Side-chain changes in a minibinder designed against flavodoxin

The target was flavodoxin from Atopobiaceae, with the sequence: MWFADSRPLPEDRHVCVIYLSRAGKALDAEGRPVEAEPSPASEAADTLERLLCDRLFSRRADGPHGRSLVMVNDVVEKDGMPLVHPDLPSILERYETIIVCAPVWDGHLARPIETALAQGGPHDFTGHAVWPVCTLADSTGTAADMARDLRRVCSGATVGEPLALLGEKGADFEPRLAAHLDGWLR

The starting design was a 68-residue minibinder: GGFRYVAPVYNEAGEKKAELEVVRKGDVFIVNVKLLAEDAPLNIRRRFPEDDPEEVVALAFEFAQEFV

Folding the sequences together gives this model.
């Protein structure tokens, strides 16, 4: 909704997409290890990257600081703690718009993404827009739960209207992602 | 044809901090930067519009250097 009332994005808008990746094991909605070739969140992120590139790339002269899509690979927990790259928060500060693709588990944003966004203490996201894309596999949580958690960990951010992708892994997300993105870019 | 370029990325101290991959896919180049960390690598991906492959590789290295 928030981005749906905006003019089309400027050609030099900095947008990143982060998602929960499964370079091995990840946690399902019940907190159990799941192995699958791509996660639903990674499928959504890959689709969004393509759709964003089709809509935002208009000139060759972007250079190293032009439109950037950043993909995050957060892997399995170790000893009950998510393993996340320590530089992720400072990398995210470079992007005015951050699209987060992740599942909701037990009524909360997936812990690896929550931990990655919160690590190293409180971060100020004032001036950033955060757009939640929730990949749900069951009814244990909602996109609203994800948005609530993102408002808490991305302090100061404008958190956009969340999108819930309600389906099993492998569902075709593109029509819903495209429709939501078109509303966002309007 | 296909295009694939792979190289290590070193910081100023000469330590390998990332792995760079540039692959042509259709009308764009896919640049992957894998930031190396003890237990939790971070993959950064960016697309560049179709261009001269050598210029894209140079831009990809400049992009990767921002993170090492």
């Amino acid at each position: 909704m928030w981005f749906a009332d905006s003019r089309p994005l400027p050609e030099d808008r900095h947008v990143c997409v982060i998602y929960l990746s499964r370079a091995g094991k990840a946690l399902d909605a019940e907190g159990r290890p799941v192995e699958a070739e791509p996660s639903p969140a990674s499928e959504a992120a890959d689709t969004l990257e393509r759709l964003l590139c089709d809509r935002l790339f208009s000139r060759r002269a972007d250079g190293p600081h032009g439109r950037s899509l950043v993909m995050v690979n957060d892997v399995v927990e170790k000893d009950g703690m998510p393993l996340v790259h320590p530089d992720l928060p400072s990398i995210l500060e470079r992007y005015e718009t951050i699209i987060v693709c992740a599942p909701v588990w037990d009524g909360h944003l997936a812990r690896p993404i929550e931990t990655a966004l919160a690590q190293g203490g409180p971060h100020d996201f004032t001036g950033h827009a955060v757009w939640p894309v929730c990949t749900l596999a069951d009814s244990t949580g909602t996109a609203a739960d994800m948005a609530r958690d993102l408002r808490r960990v991305c302090s100061g951010a404008t958190v956009g209207e969340p999108l819930a992708l309600l389906g099993e892994k492998g569902a075709d997300f593109e029509p819903r992602l495209a429709a939501h993105l078109d509303g966002w870019l309007r | 044809g296909g295009f694939r370029y792979v190289a290590p990325v070193y910081n100023e101290a000469g330590e390998k901090k990332a792995e760079l991959e540039v692959v042509r896919k259709g009308d764009v180049f896919i640049v992957n930067v894998k930031l190396l960390a003890e237990d939790a690598p971070l993959n950064i991906r960016r697309r560049f519009p179709e261009d001269d492959p050598e210029e894209v590789v140079a831009l990809a290295f400049e992009f990767a250097q921002e993170f090492v």

All structures and binding effects described here were predicted by computation, and none were measured.

The first trial made the loop change A37S, which ranked better than the starting design. Alanine had only grazed the target's H85, whereas serine packed against it, and binder residues F48 and L59 gained contact with target P64. A closer fit at either site may explain the gain. This variant became the current lead.

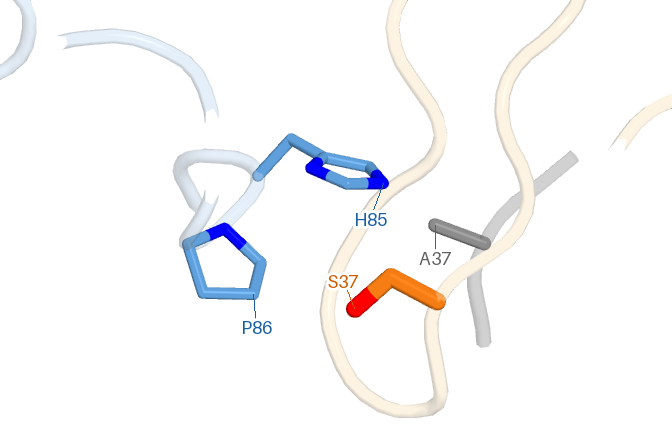
A37S beside target H85 and P86, with the old side chain in gray, the new one in orange and target residues in blue. Only one of the repeated predictions is pictured each time, with dashes for its possible hydrogen bonds; the text goes by what most predictions agree on, which may be fewer bonds.

With L42Y, in the fourth strand, predicted binding was far weaker. Leucine had rested against the target's V72, H85 and L88, and the variant could not be placed reliably. The larger, more rigid tyrosine probably did not fit this mostly nonpolar site, and leucine was retained.

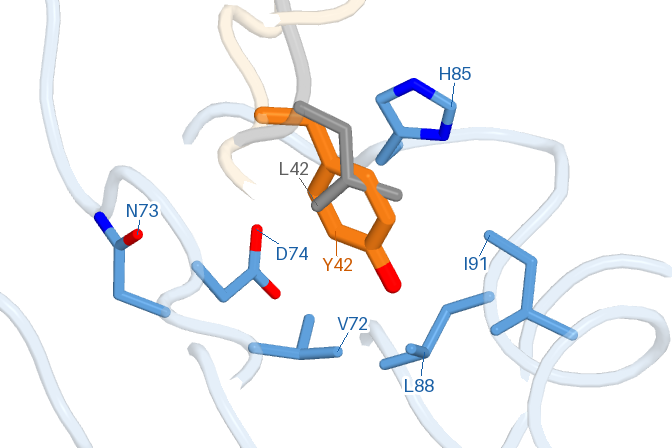
L42Y among target V72, H85, L88 and I91.

The pair L35I+F67L ranked worse and was dropped. In the third strand, isoleucine preserved the contact with target H85. In the helix, phenylalanine had lain against target I91 and R94, but leucine reached only I91. That lost contact suggests a cause, although the two changes were not separated.

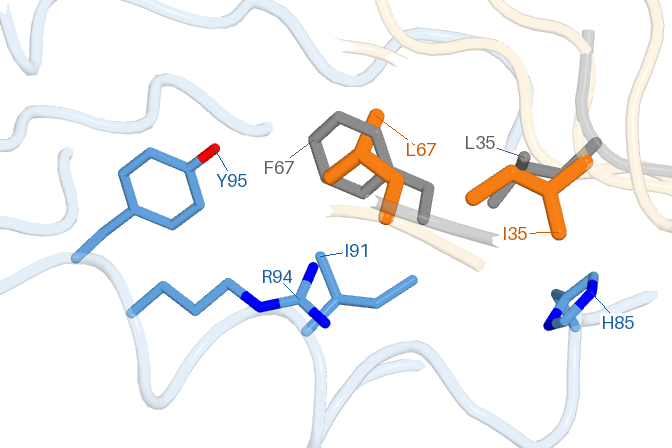
L35I+F67L with target H85, I91, R94 and Y95.

D39Q+F48Y was predicted to bind more tightly, and both changes entered the current lead. In the loop, aspartate had brushed target L83, while the longer, neutral glutamine also lightly touched V84 and P86. Position 48, in the fourth strand, packed against target P64 with either ring. These small differences do not establish which change helped.

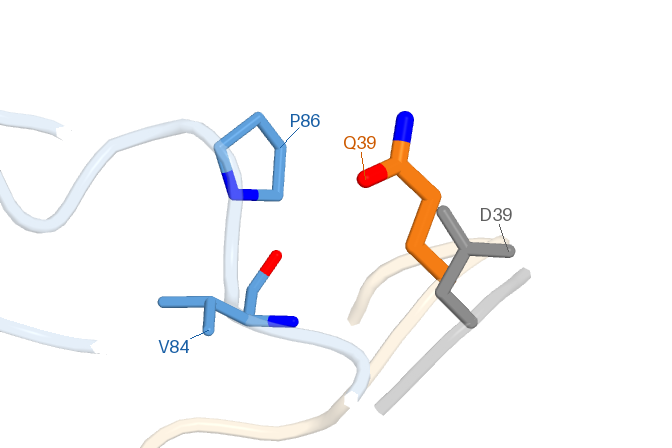
D39Q near target V84 and P86.

E21I, in the second strand, ranked worse and was not kept. Neither side chain made a lasting contact with the target, and binder Q39 gained packing against target P86, so the contacts do not account for the result.

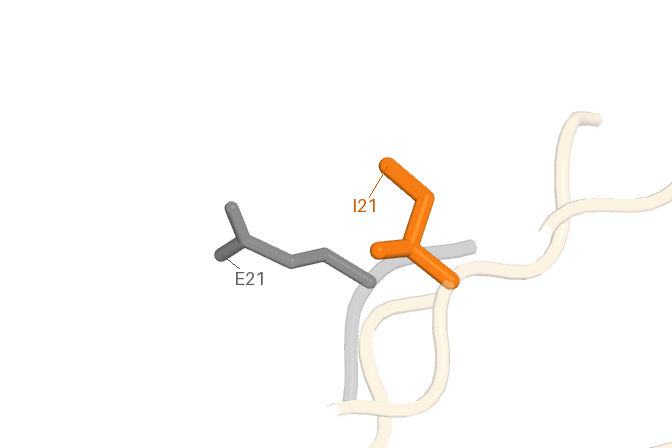
E21I, with no target residue near enough to be drawn.

The next trial, R45M+Y48N, ranked far worse and left the current lead in place. Both positions lay in the fourth strand. R45 had formed salt bridges with target D46 and E49, hydrogen-bonded to Y19 and leaned on M71, while the binder's Y48 had covered target P64. No dependable binding arrangement emerged for the variant. Removing a positive charge from beside two acidic residues is a plausible cause, but losing the aromatic ring may also have mattered.

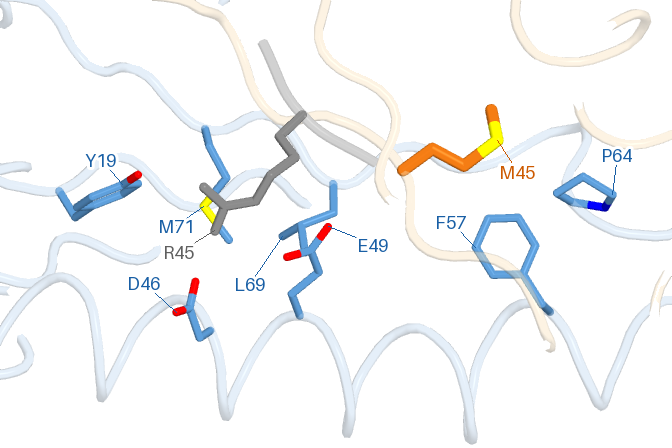
R45M, laid onto the earlier design's pose, with target Y19, D46, E49 and M71.

Predicted binding was weaker with R47A, also in the fourth strand, so arginine stayed. Its long side chain had stretched across E49, R50 and C53 of a target helix. Alanine met target F57 instead, the binder shifted, and the backbone hydrogen bond from binder L36 to target H85 disappeared. The arginine's reach may have helped hold the binder in position.

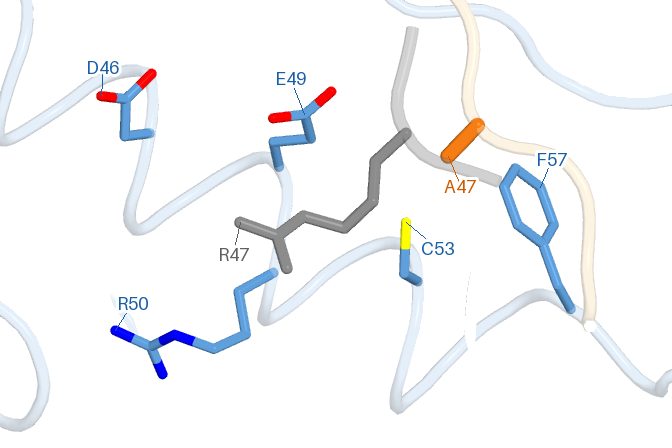
R47A with target E49, R50, C53 and F57.

L42E was predicted to bind far more weakly and was discarded. As with tyrosine, leucine's packing against target V72, H85 and L88 gave way to an uncertain placement. Burying a carboxylate is costly, and the two results together suggest that this site preferred a nonpolar side chain of moderate size.

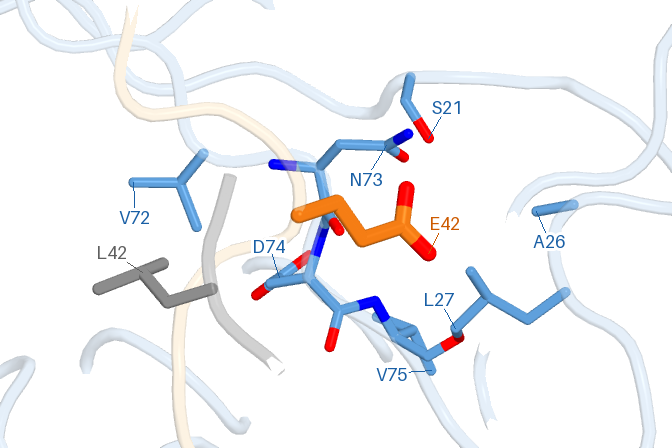
L42E, laid onto the earlier design's pose, near target V72, N73, D74 and V75.

The loop change P41N ranked better and was carried forward. Proline had made only glancing contact with target V76 and H85, whereas asparagine formed a hydrogen bond with target D74, backbone to backbone. The binder shifted, so that its S37 reached target P86, its L42 exchanged target V72 for M71 and N73, and its R45 left target M71. Proline lacks a backbone NH and restricts the chain, so replacing it may have let the loop pair with the target.

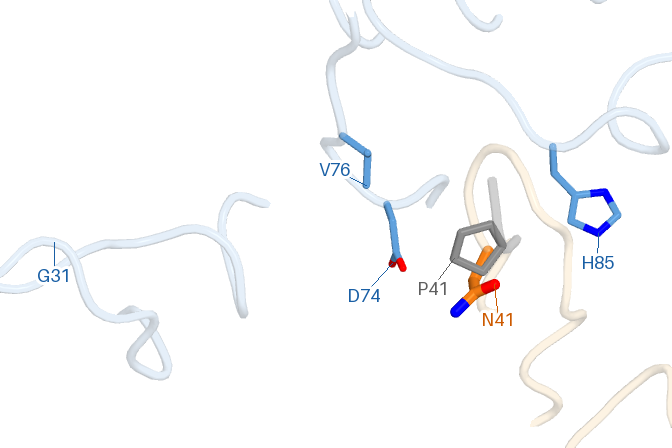
P41N with target D74, V76 and H85.

R46L+F67M ranked far worse than this new lead and was rejected. In the fourth strand, R46 had hydrogen-bonded to the target backbone at P64 and S68, which a leucine side chain cannot do, and the replacement merely skimmed target L69 and V70. Methionine at binder position 67 kept target I91 and R94 but lost L69. The binder moved, gaining salt bridges to target R60 and R94 while losing the bond to D74. Either change could have driven the decline.

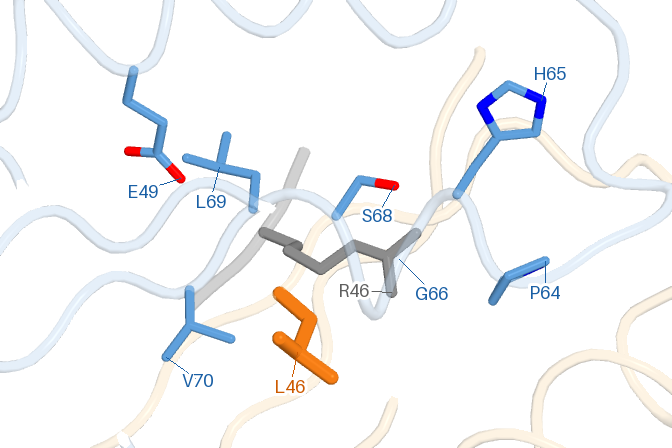
R46L with target P64, S68, L69 and V70.

For A40K, predicted binding was again far weaker, and alanine remained. This loop residue had nestled against target L83 and V84, but lysine kept only L83. Binder N41 also lost its bond to target D74, and binder L42 parted from target M71 and N73. A long, charged side chain probably could not occupy this nonpolar spot without disturbing its neighbors.

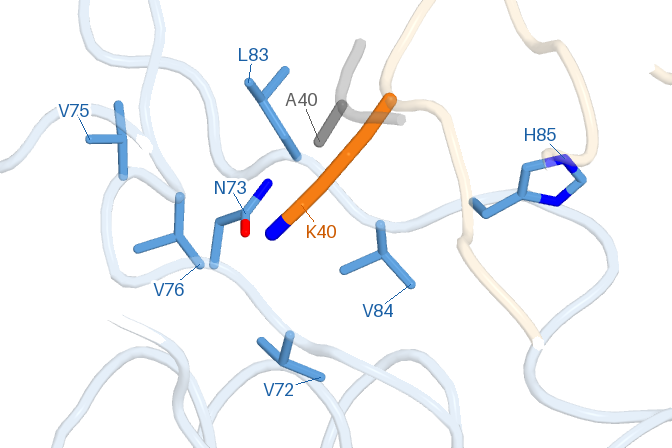
A40K beside target L83, V84 and H85.

L36N+R46I ranked far worse and was set aside. Loop position 36 lost its backbone hydrogen bond to target H85, and isoleucine offered only packing against target P64 in place of arginine's bonds to P64 and S68. Nearby loop contacts were also rearranged. Both nonpolar replacements of binder R46 thus accompanied large predicted losses, though neither was tested alone.

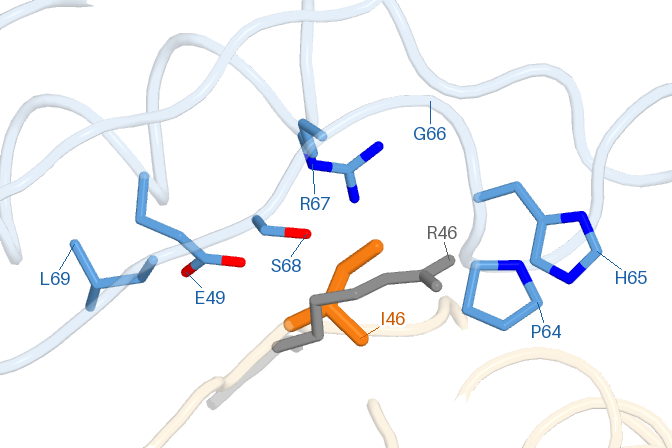
R46I with target P64, H65, G66 and S68.

E38K left predicted binding essentially unchanged and was not adopted. Neither residue engaged the target persistently from this loop position, which may be why reversing the charge mattered so little.

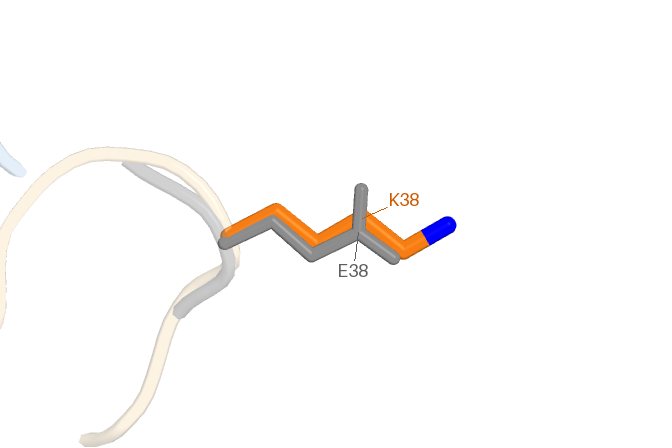
E38K, with no target residue within drawing range.

The helix change E66L was predicted to bind more weakly, so glutamate was kept. Leucine retained the backbone hydrogen bond to target R94 and added packing against P64 and H65. However, binder N41 and L42 lost their contacts with target D74, M71 and N73, suggesting that the local gain came at the expense of fit elsewhere.

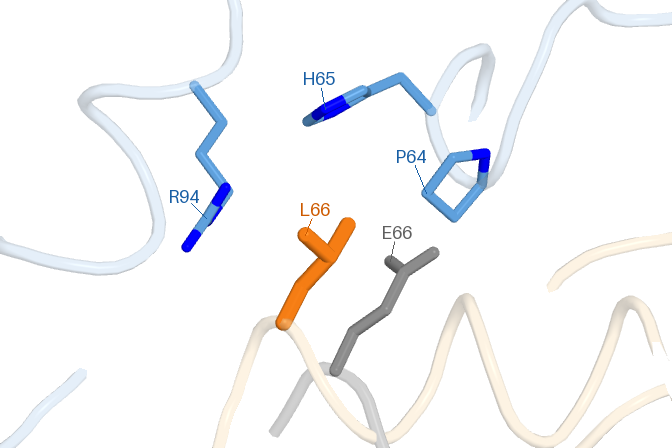
E66L with target P64, H65 and R94.

R47I ranked far worse, and the current lead stood. Arginine had made a salt bridge and a backbone hydrogen bond with target E49, besides packing along E49, R50 and C53. Isoleucine kept only the packing with E49 and C53, and the same contacts of binder N41 and L42 were lost. Taken with R47A, this suggests that both length and positive charge were useful here.

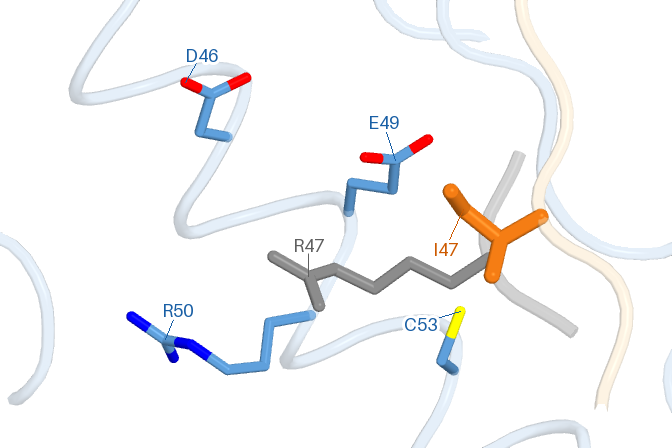
R47I beside target D46, E49, R50 and C53.

V28A+N41P ranked about the same as the current lead and did not replace it. Position 28, in the third strand, had no stable target contact before or after. Restoring proline removed the bond to target D74, left a faint contact with H85 and separated binder A40 from target V84. Given the earlier gain from P41N, the contacts do not explain the tie. V28A may have compensated, or the bond may have mattered less than it seemed.

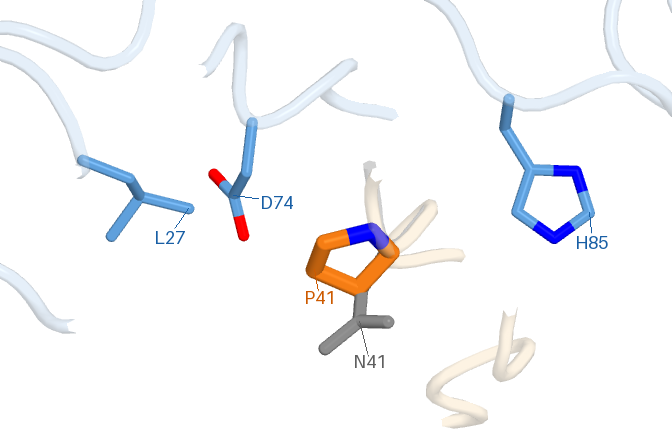
N41P with target L27, D74 and H85.

With R45N+F67S, predicted binding was far weaker, and neither change was kept. Asparagine gave up arginine's salt bridges to target D46 and E49 and its hydrogen bond to Y19, and its backbone paired with target L69 instead of V70. Binder N43 now paired with target M71, suggesting that the strand had slipped by one residue. Serine scarcely reached target R94, where phenylalanine had covered L69, I91 and R94. Both losses could have contributed.

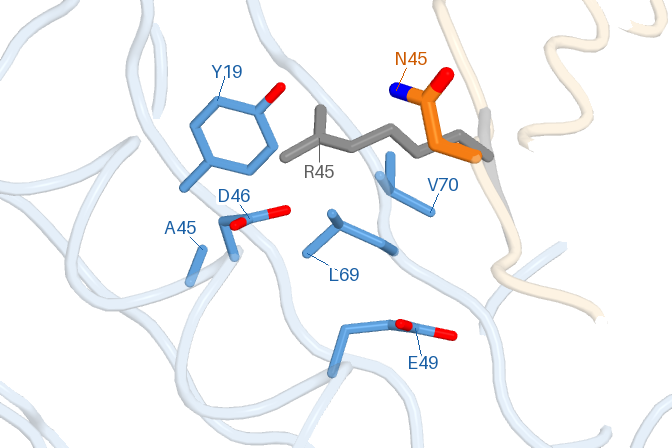
R45N with target Y19, D46, E49, L69 and V70.

The best design overall carried A37S+D39Q+P41N+F48Y, ranked far better than the start and had a confidently predicted interface. Its sequence was: GGFRYVAPVYNEAGEKKAELEVVRKGDVFIVNVKLLSEQANLNIRRRYPEDDPEEVVALAFEFAQEFV

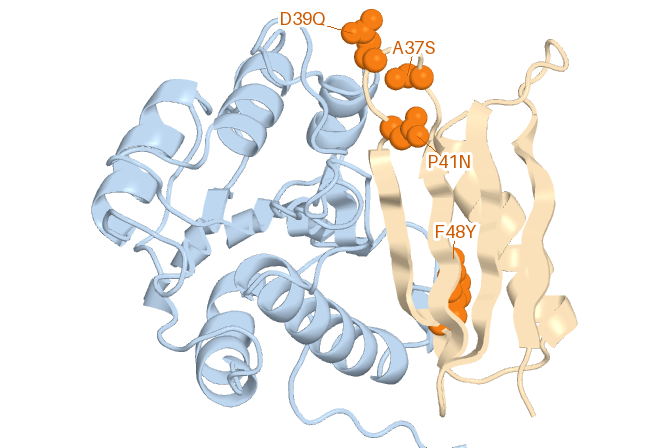
The final complex, with the target in pale blue, the binder in pale orange and side chains that differ from the start as orange spheres.

Against this flavodoxin, the predictions favored a binder strand that paired through N43 and R45 with the backbone of target V72 and V70. On that strand they favored leucine at 42, against target M71, N73, H85 and L88, and arginine at 47, along the target helix at E49. Evidence from paired changes also supported arginine at 45 for target Y19, D46 and E49, arginine at 46 for the target backbone at P64 and S68, and phenylalanine at helix position 67 for target L69, I91 and R94.

In the binder loop facing target L83 to P86, the predictions preferred small side chains, with serine at 37 and alanine at 40. Support for binder N41 was mixed, and Q39 and Y48 were introduced only together. The changes predicted to be worth avoiding were extra bulk or charge at binder positions 40 and 42, shorter uncharged replacements for the three arginines, and added nonpolar contact, as at 66, that came with losses elsewhere in the interface.